The target was a heavy metal-associated domain-containing protein from Comamonadaceae.

Target sequence: MKSVILKVEGMSCNGCAERIRAGVVAQPGVQNANVSFDQGQARVLYDQQATDESRLVDAVEKLGFRVVSRTAL

Starting nanobody, numbered sequentially along the chain: QVQLQESGGGLVQPGGSLRLSCAASGDLSNIIMTGWYRQAPGHQRELVAVKSDDGETGYTESVKGRFTISRDNARKMVYLQMNSLKPEDTAVYYCNAVRLTRTGGIREWYDYWGQGTQVTVSS

Predicted structure:
């Protein structure tokens, strides 16, 4: 399991955070996600054999948000 | 519950160094990461540095090579060494701890925060 912290622009309310969380956890290999409207960030716990950071970034951006940076753990 | 207390902030000249400390107490079970965030007036609180329970570290781009997060598990301390400080590093710095635990079969995220310590880098 790996974690990534994505800095996300375009969240205007808690509803946006839930849309991101739901979209991310629907991706193959994602075990859990925590999305913070207040910090404009998403923490994602995922199986690196099933997915990767680029796929997770794509999932967020397909929802209409911009990922401006990532911090891998 | 987890209590976090920061210290070590202050006023420093550009190019200077500070070391922030964070003392943790309470129930530290299932803490999966600890870290530092900062908030300047009019800005969102932003990630600065993070350290996972398995020892991996991550930094926001603007601090890479200048800041170092470390942890002393025996003393329950988290540190942020800040070198080559710039005026844009001026902010309140917050210690953070993240618990990920299972409640009724569902994993839940909990954040714990300190009260913050002011770092001011004068130009």

All structures and outcomes below were computed, so every statement about binding reflects a prediction rather than a measurement.

## Candidate 1

The binder mutations p.Ser52Asn/p.Glu56Asn/p.Thr101Val/p.Ile106Gly were predicted to be strongly deleterious relative to the starting nanobody, which remained the parent sequence. Of the four original residues, only Glu56 in CDR2 had a steady contact, resting against target Leu73. The mutant could not be placed reliably on the target, and that contact alone hardly explained so large a decline.

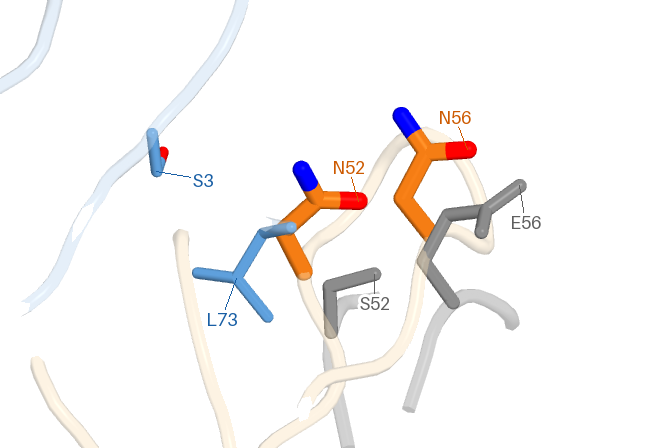
The p.Glu56Asn/p.Ser52Asn mutations near target Ser3 and Leu73, with old side chains gray, new ones orange and target residues blue. The close-ups each come from a single predicted structure, whose polar contacts are dashed; some don't hold up in repeat predictions, and the text doesn't count them.

## Candidate 2

A strongly deleterious effect was also predicted for p.Tyr59Phe/p.Asn96Arg/p.Arg107Gln. Binder Arg107 had lain against target Gln31 and formed a backbone hydrogen bond with Asn32, while binder Tyr59 and Asn96 had grazed target Thr71 and Arg43, respectively. An arginine at position 96 may have repelled Arg43, but no dependable complex emerged to show this.

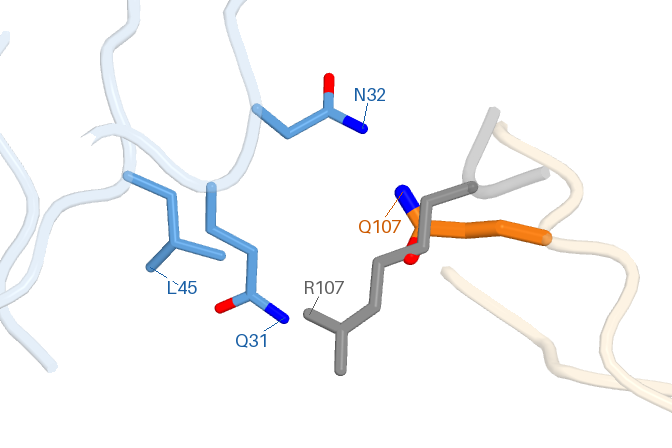
The p.Arg107Gln mutation, overlaid on the parent complex, beside target Gln31, Asn32 and Leu45.

## Candidate 3

The combination p.Gly58Asn/p.Tyr59Thr/p.Asp111Tyr was predicted to be severely deleterious. Binder Gly58 and Tyr59 had only skimmed the target's C-terminal strand, but Asp111 in CDR3 had formed a salt bridge with target Arg43. Neutral tyrosine cannot preserve such a charge pair, a plausible cost, although the mutant's placement was uncertain.

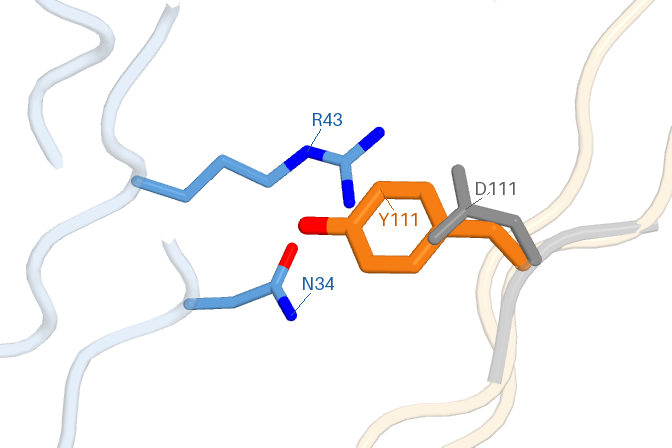
The p.Asp111Tyr mutation, overlaid on the parent complex, near target Asn34 and Arg43.

## Candidate 4

For p.Met33Phe/p.Thr57Tyr/p.Gly58Gln, the prediction was strongly deleterious. Met33 in CDR1 had nestled against target Leu73, which binder Thr57 and Gly58 also brushed. All three replacements added bulk and may have crowded this end of the strand. Their actual contacts could not be modelled with confidence.

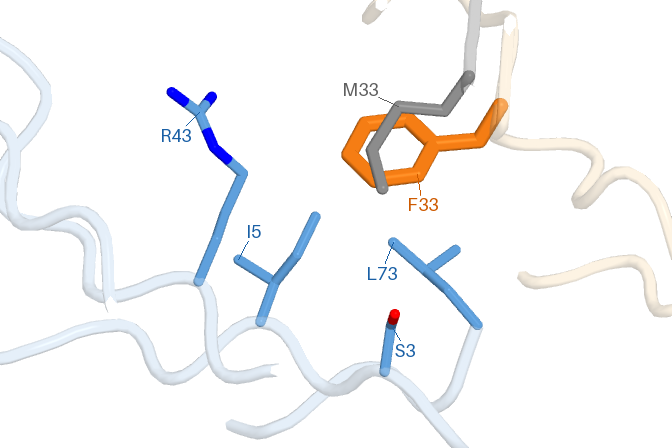
The p.Met33Phe mutation among target Ser3, Ile5, Arg43 and Leu73.

## Candidate 5

Introducing p.Asn96Tyr/p.Val98Leu/p.Arg107Leu into CDR3 was predicted to be highly deleterious, and left the binding geometry unresolved. Binder Val98 had leaned on target Arg43, with Asn96 just within reach, so larger side chains may have disturbed that arginine. Leucine at 107 also put a nonpolar group where the binder had met polar target Gln31 and Asn32.

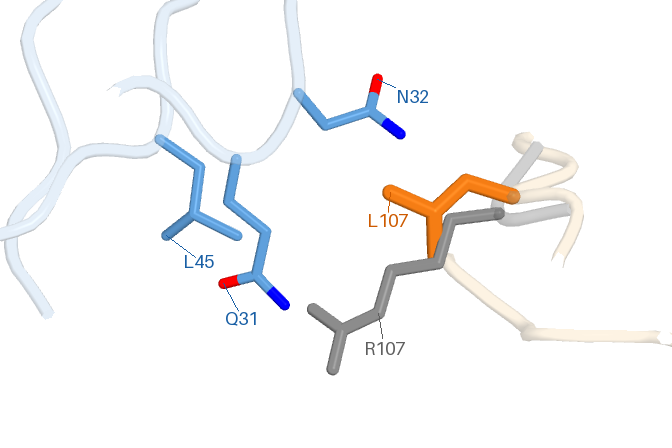
The p.Arg107Leu mutation, superimposed on the parent complex, near target Gln31, Asn32 and Leu45.

## Candidate 6

The combination p.Asn30Gly/p.Leu100Phe/p.Arg107Ser was predicted to be strongly beneficial, and this candidate became the parent sequence. In CDR3, Leu100 had scarcely reached target Leu45, whereas Phe100 lay against both Leu45 and Asn32. Ser107 gave up the arginine's contact with target Gln31 and hydrogen-bonded to Asn32, while binder Arg102 gained a hydrogen bond to the Gln31 backbone. Position 30 in CDR1 had no steady contact before or after.

The broad aromatic ring probably covered this patch more fully than leucine, and the small hydroxyl side chain may have suited the asparagine's amide. Because the mutations arrived together, none could be credited alone.

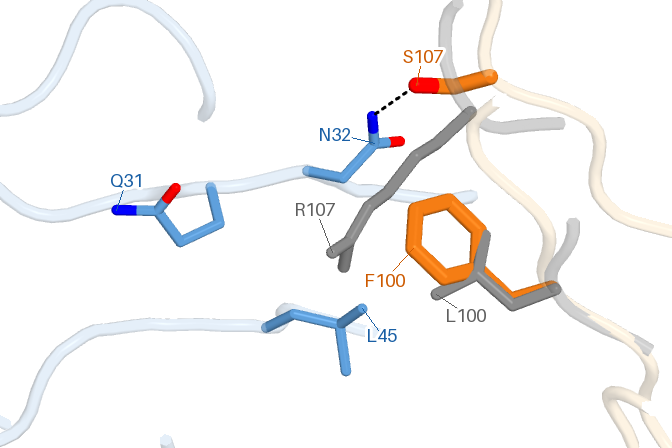
The p.Arg107Ser/p.Leu100Phe mutations beside target Gln31, Asn32 and Leu45.

## Candidate 7

Against the new parent sequence, p.Tyr59Leu/p.Val98Tyr/p.Phe100Met/p.Ser107Thr was predicted to be strongly deleterious. Methionine removed the ring covering target Asn32 and Leu45, threonine added a methyl group at the hydrogen-bonding position, and Tyr98 added bulk near target Arg43. Any of these could have contributed, but no reliable complex was available to distinguish them.

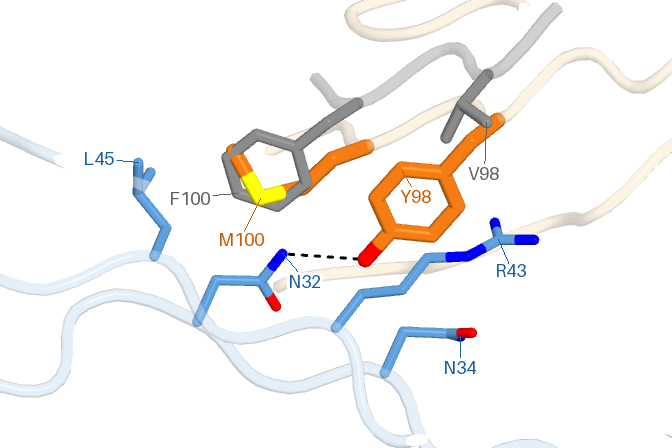
The p.Phe100Met/p.Val98Tyr mutations near target Asn32, Asn34, Arg43 and Leu45.

## Candidate 8

A severely deleterious outcome was predicted for p.Glu56Asn/p.Thr57Tyr/p.Trp109Val. Trp109 in CDR3 had spanned target Asn32, Ala33, Asn34, Arg43 and Leu45 and hydrogen-bonded to Asn32. Valine offers neither the indole's surface nor its hydrogen-bond donor. That loss probably helped leave the binder without a defined orientation, although the CDR2 mutations near target Leu73 may also have mattered.

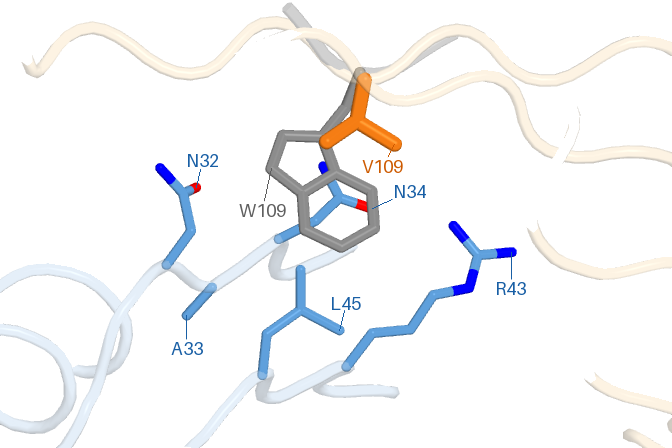
The p.Trp109Val mutation, overlaid on the parent complex, with target Asn32, Ala33, Asn34, Arg43 and Leu45.

## Candidate 9

The set p.Ser52Asn/p.Phe100Leu/p.Ile106Gly/p.Ser107Arg was predicted to be strongly deleterious. Binder Leu100 only grazed target Asn32 and Leu45, and Arg107 rested on target Gln31 in place of serine's hydrogen bond to Asn32. Binder Arg102 also lost its bond to the Gln31 backbone. Contacts at positions 52 and 106 were unchanged, pointing to the two reversions as the likelier cause.

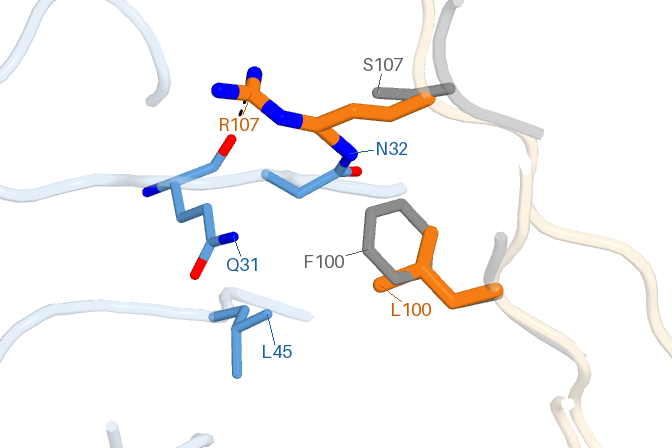
The p.Phe100Leu/p.Ser107Arg mutations beside target Gln31, Asn32 and Leu45.

## Candidate 10

With p.Val50Leu/p.Thr57Phe/p.Ser107Tyr, the predicted effect was highly deleterious. Val50 in CDR2 had fitted against target Ile5 and Leu73, and binder Ser107 had bonded to target Asn32. Leucine kept the hydrophobicity and tyrosine the hydroxyl, but both may have reached too far. The mutant's position remained uncertain.

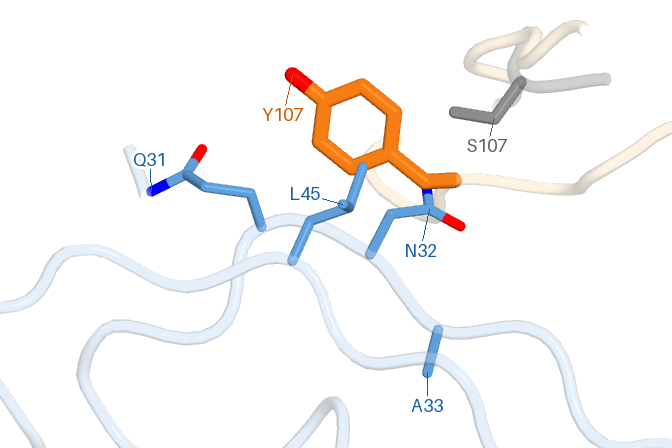
The p.Ser107Tyr mutation, superimposed on the parent complex, near target Gln31, Asn32, Ala33 and Leu45.

## Candidate 11

The set p.Ser29Phe/p.Thr34Met/p.Arg102Gln/p.Ile106Val was predicted to be beneficial, and all four mutations entered the parent sequence. In CDR3, Gln102 lost the arginine's hydrogen bond to the target Gln31 backbone and merely brushed Asn32, while the unchanged Trp109 gained one to the backbone of target Ala33. Binder positions 29 and 34 in CDR1 and 106 in CDR3 had no steady contacts in either form. A subtle adjustment of the loops was possible, but the contacts did not clearly explain the gain.

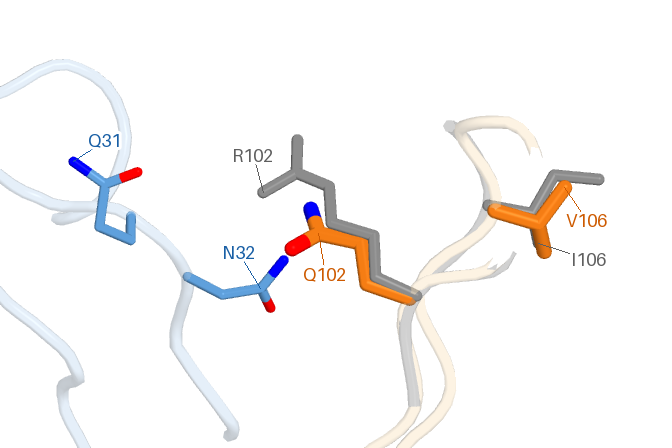
The p.Arg102Gln/p.Ile106Val mutations near target Gln31 and Asn32.

## Candidate 12

On this background, p.Ile32Val/p.Tyr59Met/p.Asn96Thr/p.Phe100Tyr was predicted to be strongly deleterious. Binder Ile32 in CDR1 and Phe100 had both pressed against target Leu45. Shortening one and adding a hydroxyl to the other may have spoiled this hydrophobic cluster, though no trustworthy model showed the new contacts.

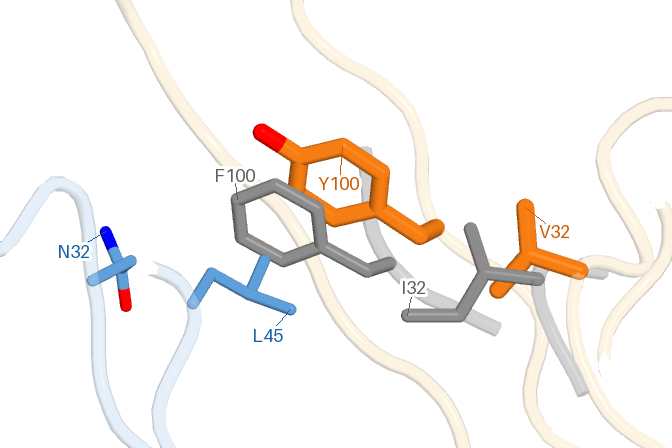
The p.Phe100Tyr/p.Ile32Val mutations, overlaid on the parent complex, beside target Asn32 and Leu45.

## Candidate 13

The mutations p.Met33Phe/p.Glu56Asp/p.Thr57Val/p.Val98Gly were predicted to be severely deleterious, and yielded no convincing complex. The first three reshaped the surface facing target Leu73. Glycine removed the side chain that had supported target Arg43 and may also have loosened CDR3.

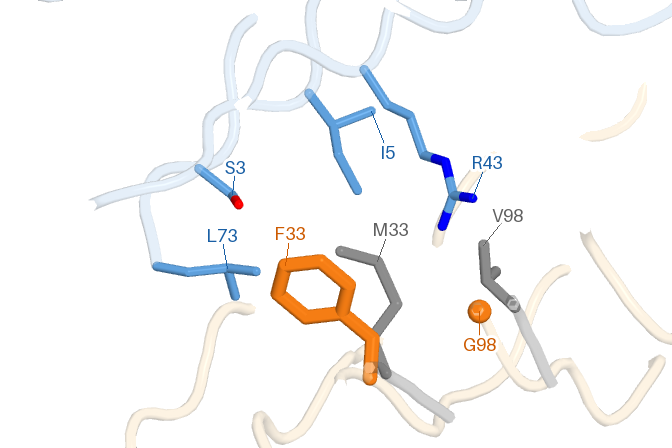
The p.Met33Phe/p.Val98Gly mutations with target Ser3, Ile5, Arg43 and Leu73.

## Candidate 14

A strongly deleterious effect was predicted for p.Ile32Val/p.Ser52Asp/p.Glu56Asp/p.Phe100Ser. Binder Val32 and Ser100 no longer held target Leu45, and Asp56, like Asp52, only skimmed target Leu73. Elsewhere, binder Tyr37 and Ser107 lost their hydrogen bonds to target Arg43 and Asn32, respectively, and Val50 lost contact with target Ile5. A new hydrogen bond from binder Gln44 to target Lys7 evidently did not compensate. Shortening side chains appeared to loosen the interface well beyond the mutated sites.

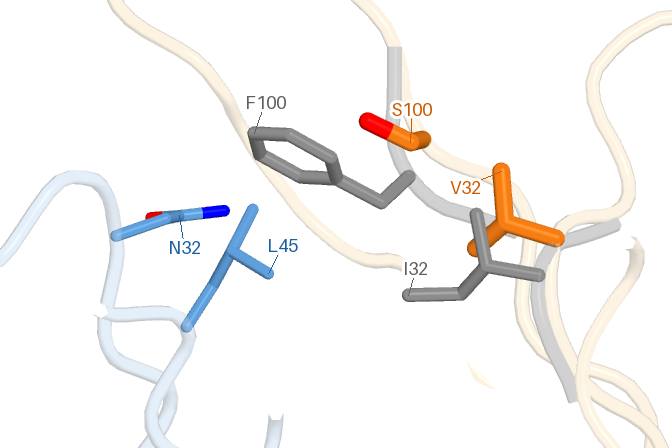
The p.Phe100Ser/p.Ile32Val mutations near target Asn32 and Leu45.

## Candidate 15

Introducing p.Phe100Leu/p.Val106Ile/p.Ser107Arg was predicted to be highly deleterious. Binder Leu100 again scarcely reached target Leu45, and Arg107 made a backbone hydrogen bond with target Asn32. Binder Trp109 lost its bond to Asn32, while Gln44 and Val50 no longer rested against target Gln39 and Ile5. As in candidate 9, this supported Phe100 and Ser107 as a pair without separating their contributions.

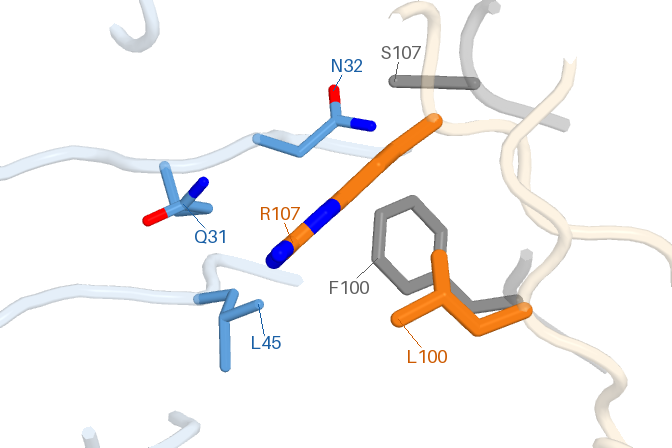
The p.Ser107Arg/p.Phe100Leu mutations beside target Gln31, Asn32 and Leu45.

## Candidate 16

For p.Ser52Asn/p.Glu56Leu/p.Val98Lys/p.Asp111Val, the prediction was strongly deleterious, with no dependable binding orientation. The CDR2 mutations altered residues beside target Leu73. Val111 removed the salt-bridge partner of target Arg43 while Lys98 brought a positive charge alongside, plausibly turning attraction into repulsion.

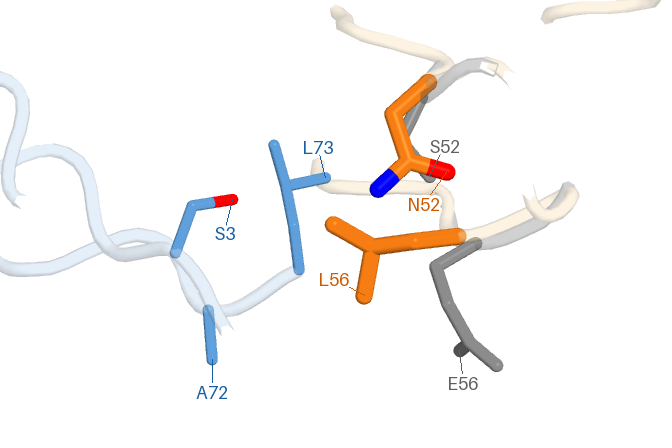
The p.Glu56Leu/p.Ser52Asn mutations, overlaid on the parent complex, near target Ser3, Ala72 and Leu73.

## The resulting design

Candidate 11 was the best design overall, with a confidently modelled interface predicted to be far better than the starting one. It carried p.Ser29Phe/p.Asn30Gly/p.Thr34Met/p.Leu100Phe/p.Arg102Gln/p.Ile106Val/p.Arg107Ser.

Final sequence: QVQLQESGGGLVQPGGSLRLSCAASGDLFGIIMMGWYRQAPGHQRELVAVKSDDGETGYTESVKGRFTISRDNARKMVYLQMNSLKPEDTAVYYCNAVRFTQTGGVSEWYDYWGQGTQVTVSS

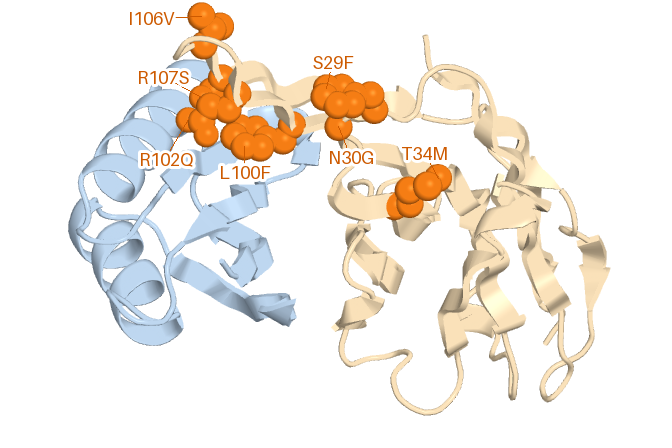
The final complex, with the target pale blue, the binder pale orange and the mutated side chains as orange spheres.

The predictions favored a binder that covered the target's strands with CDR3 aromatics and closely fitted polar groups. Around target Asn32 and Leu45, this meant the rings of Phe100 and Trp109, aliphatic Ile32 and small, hydrogen-bonding Ser107. Target Arg43 was met by acidic Asp111, compact Val98 and the hydroxyl of Tyr37. Hydrophobic Met33, Leu47 and Val50, together with Glu56, covered the target patch formed by Ile5, Thr71 and Leu73. Framework Gln44 and Trp113 bordered target Gln39, although they, like Tyr37 and Leu47, were never varied.

The predictions disfavored combinations that replaced Phe100, Ser107 or Trp109, removed the negative charge or added a positive one near target Arg43, resized Val98, or added bulk around target Leu73. Since no mutation was tested alone, each preference remained an inference from grouped changes.